The target is a DUF6415 family natural product biosynthesis protein from Streptomyces.

Target sequence: MIPQTSYERSPLPRTEILDTARRALDGDALSADEARELVRLLRVHVGLLVPRVEELARSLPAGEQGRCLALASVEEAQRKLRAGPTAGIGPERRVQQLARMCRALVFHEEELRRARTRTLST

Starting minibinder sequence: SRHEEAADQLLSSRTSRRSLVALASVLYDSDAGGEELLEDVAERQGSPRARAFLKAYLKYAERLDEGEDPDEAEEEFEEEYEEELEAEA

This is the structural model for those sequences.
């Protein structure tokens, strides 16, 4: 019995990432414990998205549309990860910031994939 | 800085709406004061695109501050950005 594993390239489904972010933003009266758990999960998601978005952005020619925007978001994401889970603003505020960051990174990835497809088709 | 690099993309005539929404989200949560930064960028570039983005961004930020659903706020941002861009033409 060998489990099926795909380590580095196992894609976290876009829908799972966006659903988690949505729950964090829709959270009516998230308790502090719930917010902390969502912060932990969203930080995992951001950490998985950052290298995917950065690699995709850097695979495109300099000057390609959206490349610099995606890299700016990657740098902001890395800064938030280094600043610690709640960075002195508490879990309720931090969870919203991380949820918006996850959404932004997913959108960047999607747009960069479209740009790469256009480049290859030309 | 990374924010100045994003400002260079505001001059791109082909920047997608989805990338601009993502930038708005990052600026809203930036510790560097996204509104003030964007105002500096818009003033420096002076372009209709930068001014349209700033106007749509300020409304978007206010909607988020008031607790509006983020998906709705982003959709409204895209519509308002297009309207402001046409008004600047």
């Amino acid at each position: 019995m060998i489990p099926q594993t795909s380590y580095e390239r196992s894609p976290l489904p876009r829908t799972e990432i966006l659903d988690t972010a949505r729950r964090a933003l829709d959270g009516d009266a998230l308790s502090a414990d719930e917010a902390r758990e969502l912060v932990r999960l969203l930080r995992v998601h951001v950490g998985l998205l950052v290298p995917r978005v950065e690699e995709l952005a850097r695979s495109l020619p300099a000057g390609e549309q959206g490349r610099c925007l995606a890299l700016a978001s990657v740098e902001e994401a890395q800064r938030k990860l280094r600043a610690g889970p709640t960075a002195g603003i508490g879990p309720e505020r931090r969870v919203q910031q991380l949820a918006r960051m996850c959404r932004a990174l997913v959108f960047h990835e999607e747009e960069l994939r479209r740009a790469r497809t256009r480049t290859l088709s030309t | 800085s990374r924010h100045e690099e994003a400002a260079d993309q505001l001059l791109s005539s082909r920047t997608s709406r989805r990338s601009l929404v993502a930038l708005a989200s990052v600026l809203y949560d930036s510790d560097a004061g996204g509104e003030e930064l964007l105002e500096d960028v818009a003033e420096r570039q002076g372009s209709p695109r930068a001014r349209a983005f700033l106007k749509a961004y300020l409304k978007y930020a206010e909607r988020l501050d008031e607790g509006e659903d983020p998906d709705e706020a982003e959709e409204e941002f895209e519509e308002e950005y297009e309207e402001e861009l046409e008004a600047e033409a």

Every structure and every effect on binding described here is computed rather than measured.

Should the R18P variant bind worse than the starting design? Yes, it is predicted to. In the binder's second helix, Arg18 forms a salt bridge with target Glu110 and rests against Phe107 and Glu111. Proline only grazes Phe107, and the lost bridge probably outweighs a new one between binder Arg17 and target Glu111. The start remains the working design.

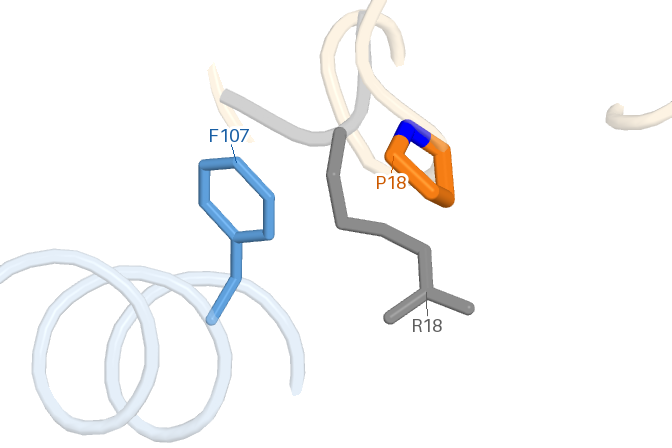
R18P beside target Phe107, with the old side chain in gray, the new one in orange and the target in blue. In every panel, a dashed line is a polar contact in that particular model; the text counts only contacts that most of the models share.

Does L23M weaken binding? No, predicted binding looks unaffected. Leucine and methionine at this second-helix position both lie against target Leu69, so one hydrophobic side chain seems to stand in for the other. Leucine stays.

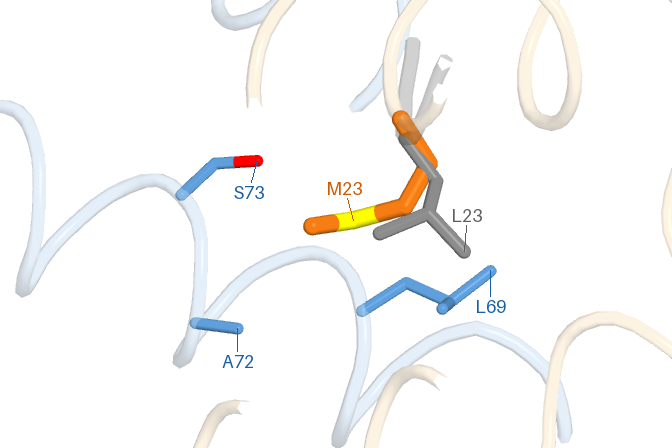
L23M with target Leu69, Ala72 and Ser73.

Does R14P compromise binding? No, it is predicted to match the working design, which stays unchanged. The binder's loop residue Arg14 makes a backbone hydrogen bond to target Gln65, whereas proline finds no lasting partner. The binder shifts and its Ser16 bonds to Gln65 instead, which may compensate.

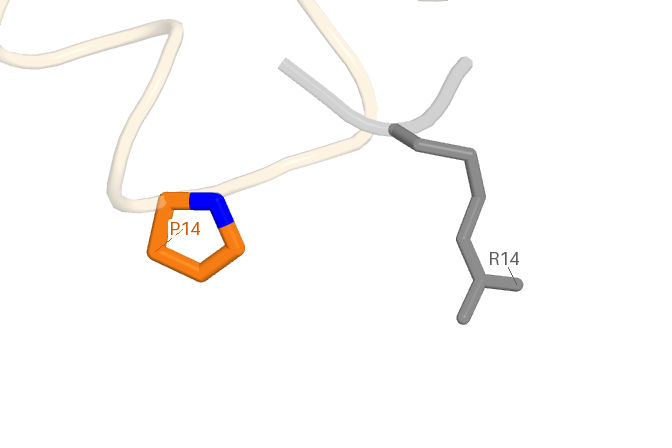
A close view of R14P on the binder.

Does Y28D bring stronger binding? No, predicted binding weakens sharply, and the mutation is dropped. Tyr28, in the binder's second helix, leans on target Arg100, while the aspartate variant cannot be placed reliably on the target. An acid might seem a natural partner for arginine, but the broad aromatic ring apparently supplies something that charge cannot.

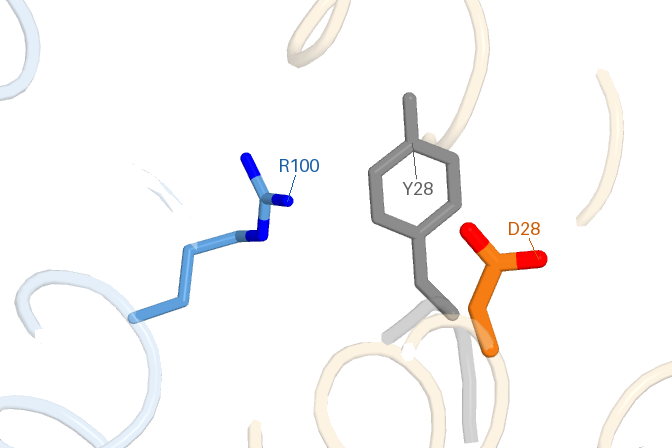
Y28D with target Arg100.

Does binding rise after L23A? No, the prediction stays flat, and leucine is retained. Even alanine reaches target Leu69 from here. Together with the methionine result, this suggests that side-chain size matters little at binder position 23.

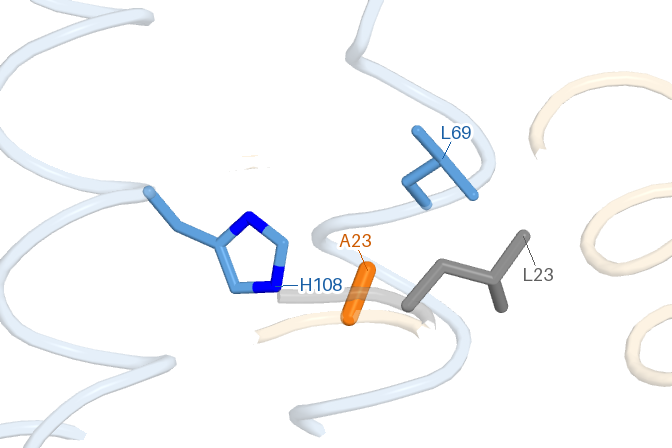
L23A with target Leu69 and His108.

Is S30K bad news for binding? It is predicted to be neither good nor bad, so serine stays. The binder's loop residue Ser30 only brushes target Glu76, while lysine sits near the similarly charged target Arg93. The binder shifts, losing first-helix contacts and gaining second-helix ones, in what seems an even trade.

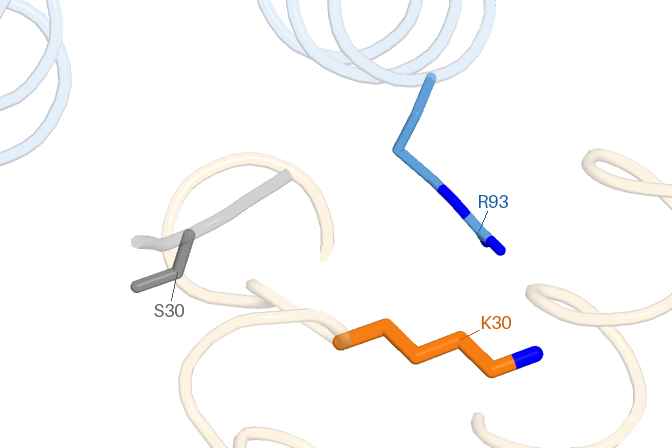
S30K with target Arg93.

Should S19P bind worse than the working design? Yes, it is expected to, and it is set aside. Binder Ser19 lightly touches target Leu69 and Glu111, and proline presses more closely on Glu111. However, proline constrains the backbone and lacks an amide hydrogen, which may disturb the second helix. Further along that helix, Tyr28 loses its contact with target Arg100.

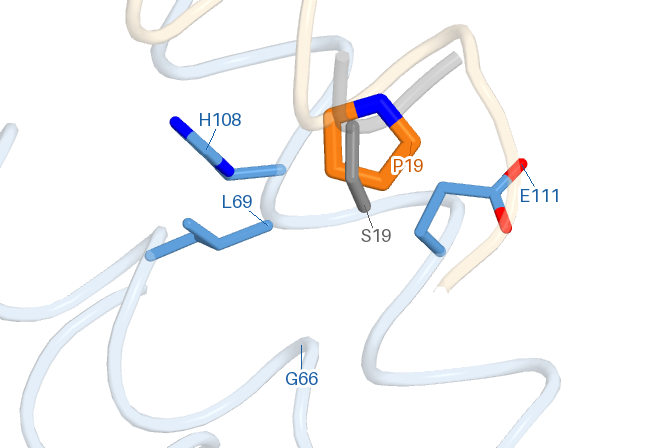
S19P with target Gly66, Leu69, His108 and Glu111.

Does T15M weaken binding? Yes, in the model it does, so threonine stays. The binder's loop residue Thr15 skims target Gln65 and Leu69, and methionine settles onto Leu69. Meanwhile, binder Gln9 leaves target Cys68 and binder Tyr28 leaves target Arg100. Other contacts form as well, so the cause is unclear.

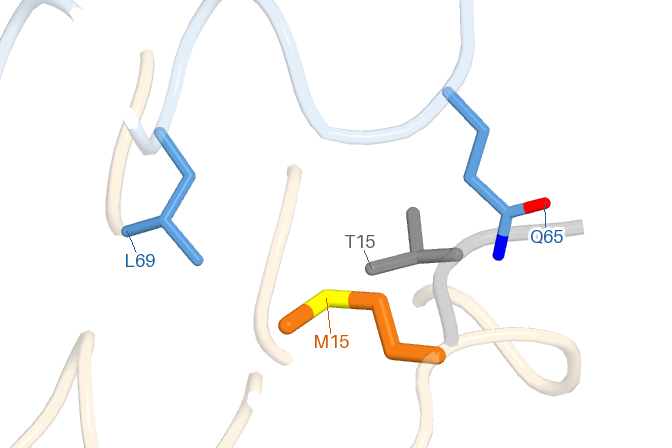
T15M with target Gln65 and Leu69.

Does Q9V compromise binding? No, it is a large predicted improvement, and it enters the working design. Gln9, in the binder's first helix, lies against target Cys68, and valine touches both Cys68 and Gln65. A compact, nonpolar side chain probably fits this surface better than a flexible amide. Binder Thr15 also gains a hydrogen bond to Gln65, and binder Ala22 meets target Phe107.

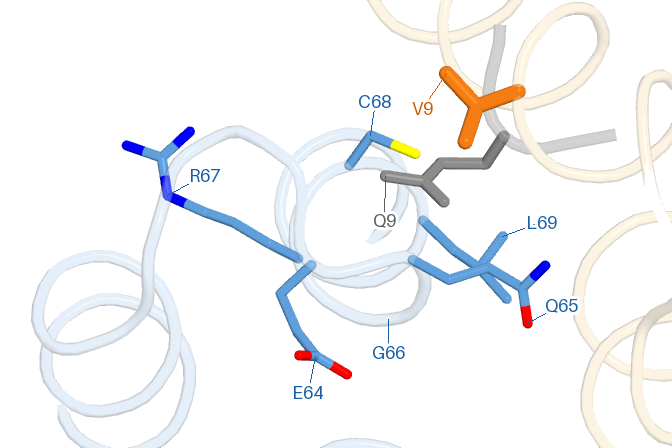
Q9V with the target stretch from Glu64 to Leu69, including Gln65 and Cys68.

Does R2K bring stronger binding than the new working design? No, modelled binding weakens, and arginine is kept. Arg2, in the binder's first helix, lies across target Leu71, Ala72 and Glu75 and forms a salt bridge with Glu75. Lysine touches only Glu75, without the bridge, and the binder shifts. Arginine's broad, flat tip seems to matter beyond its charge.

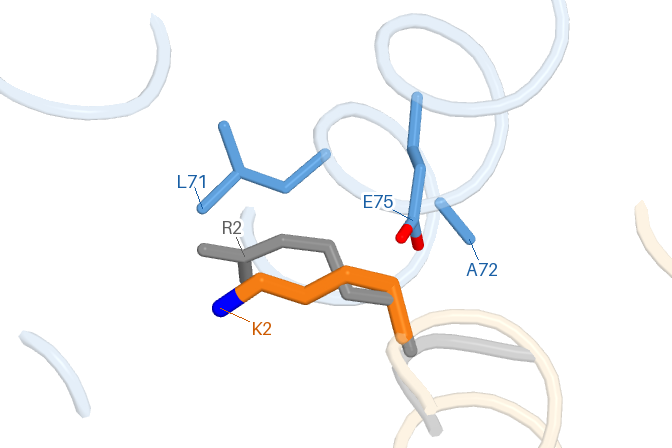
R2K with target Leu71, Ala72 and Glu75.

Does binding rise after E5K? No, it is predicted to fall steeply, and the step is discarded. Both side chains touch target Cys68 from the first helix, but the binder moves: its Arg2 leaves target Leu71 and Ala72, and its His3 loses a hydrogen bond to target Glu76. Reversing the charge may unseat this helix, though the local contact does not show why.

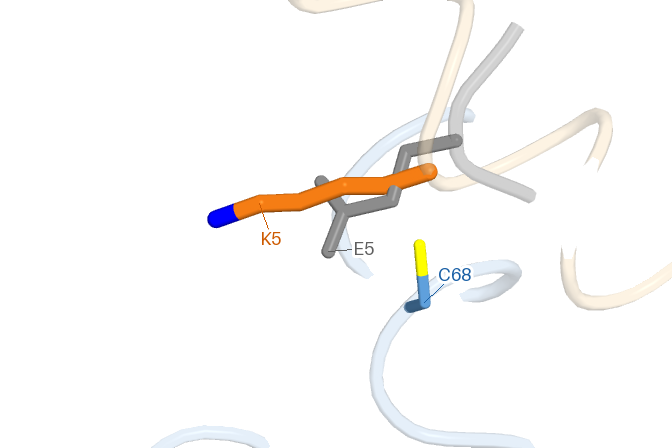
E5K with target Cys68.

Is S19E bad news for binding? No, the prediction is good news, and the mutation joins Q9V in the working design. Where binder Ser19 hardly reaches target Leu69 and Phe107, glutamate rests on both and hydrogen-bonds to target Gln65. It likely spans the gap with its longer side chain while sparing the helix the constraint of proline.

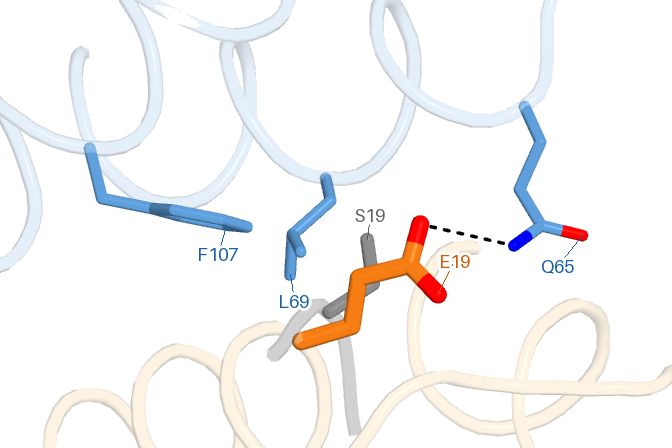
S19E with target Gln65, Leu69 and Phe107.

Should D29I bind worse than this working design? Yes, far worse by the computation, so aspartate stays. Asp29, in the binder's second helix, touches target Gln97 and forms a salt bridge with Arg100. Isoleucine keeps the position's backbone hydrogen bond to target Lys80 and contacts Arg100 and Met101, but it cannot pair with a charge. That is a likely cost, along with the lost bond between binder Glu19 and target Gln65.

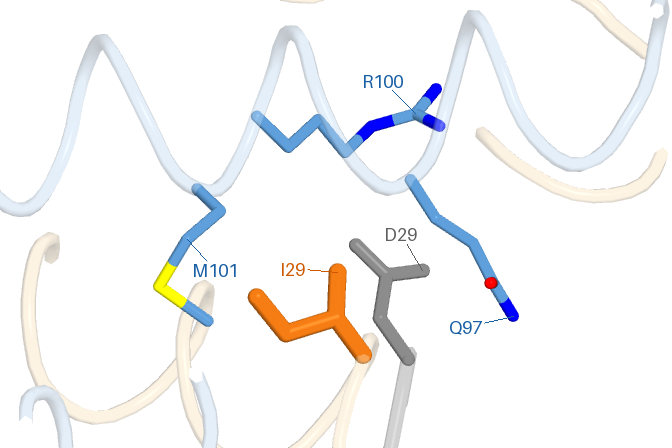
D29I with target Gln97, Arg100 and Met101.

Does V26L weaken binding? No, it strengthens predicted binding and is carried forward. In the binder's second helix, Val26 contacts target Ser73 and Glu76, whereas leucine contacts Ala72 and Glu76. Binder Tyr28 also regains target Arg100, and binder Pro70 regains target Leu25. Leucine branches farther from the backbone and favors helices, which may let this one sit better.

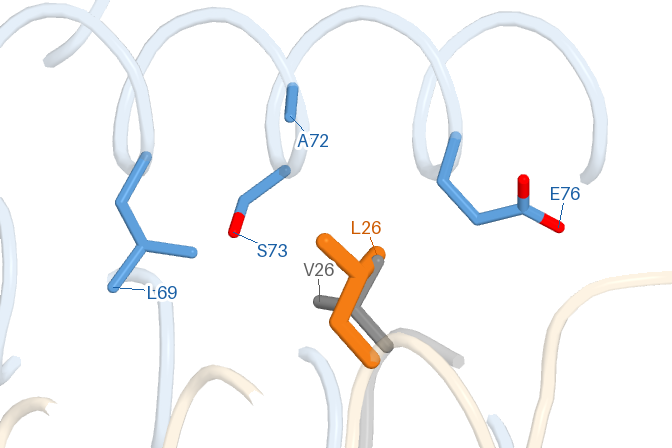
V26L with target Leu69, Ala72, Ser73 and Glu76.

Does E19F compromise binding? Yes, severely in the prediction, so glutamate remains. Binder Glu19 bonds to target Gln65 and lies against Phe107, but with phenylalanine no dependable arrangement of the complex emerges. The ring cannot make that hydrogen bond and may be too bulky for the space.

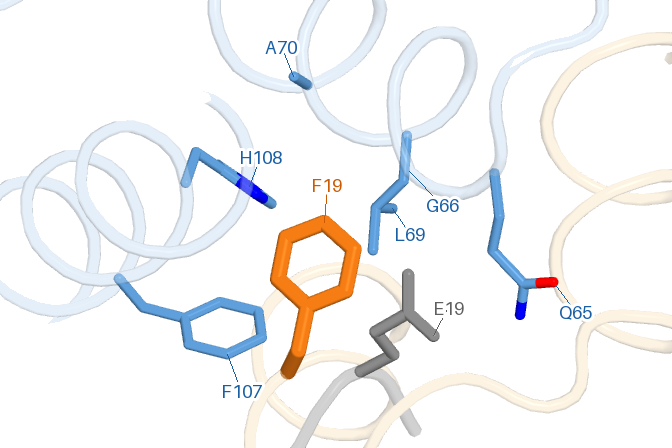
E19F with target residues including Gln65, Leu69, Phe107 and His108.

Does Y60F bring stronger binding? No, computed binding matches the working design, which keeps its tyrosine. Tyr60, in the binder's fourth helix, only grazes target Arg100, and phenylalanine makes no persistent contact. The hydroxyl appears to add little at this edge of the interface.

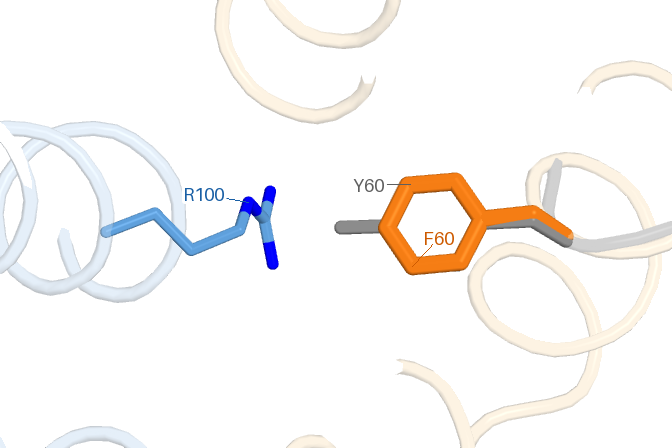
Y60F with target Arg100.

Does binding rise after L26I? No, it is predicted to fall a long way, and leucine stays. Isoleucine keeps target Glu76 but trades Ala72 for Ser73 and Met101. Despite new salt bridges elsewhere, binder Tyr28 loses target Arg100, and binder Asp71 loses its bridge to target Arg103. Like valine, isoleucine branches next to the backbone, so shape probably matters more here than size.

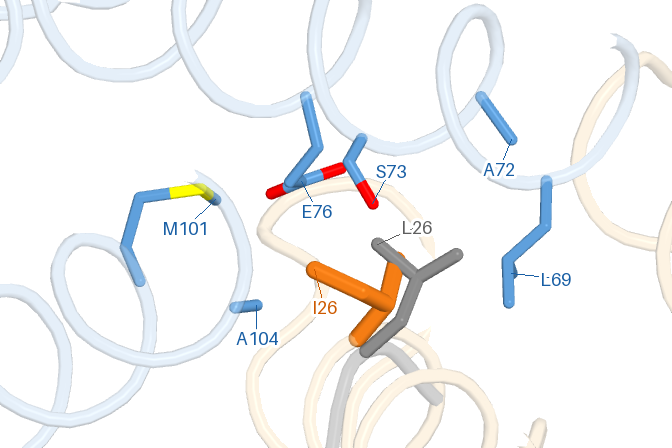
L26I with target residues including Ala72, Ser73, Glu76 and Met101.

The best design overall is Q9V+S19E+V26L, which has a confidently modelled interface and is predicted to bind far better than the start.

Final sequence: SRHEEAADVLLSSRTSRRELVALASLLYDSDAGGEELLEDVAERQGSPRARAFLKAYLKYAERLDEGEDPDEAEEEFEEEYEEELEAEA

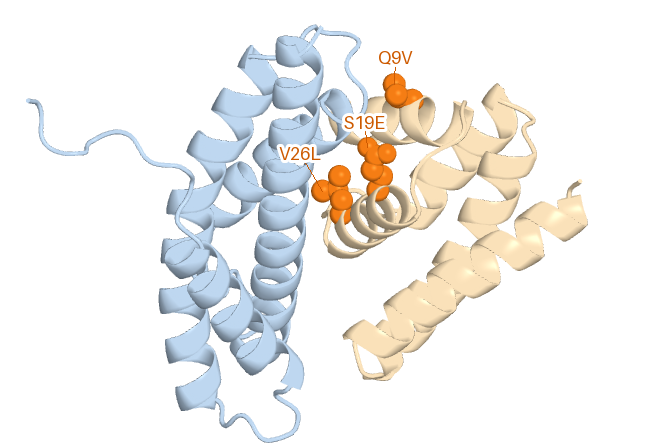
The whole final complex, with the target in pale blue, the binder in pale orange and the side chains of Q9V+S19E+V26L as orange spheres.

The predictions favor a binder that holds this target mainly through its first two helices. On the first, they favor arginine at position 2, pairing with target Glu75, and a compact nonpolar valine at 9, near target Cys68. On the second, they favor glutamate at 19 to reach target Gln65 and Phe107, leucine at 26 against target Ala72 and Glu76, and tyrosine at 28 on target Arg100. They also favor keeping the salt bridges from binder Arg18 to target Glu110 and from binder Asp29 to target Arg100. Binder Asp71 and Glu74 pair with target Arg103, though no step tests them.

Binder positions 14, 23, 30 and 60 tolerate the mutations tried. The predictions argue against proline at 18 or 19, lysine at 2 or 5, methionine at 15, phenylalanine at 19, aspartate at 28, and isoleucine at 26 or 29.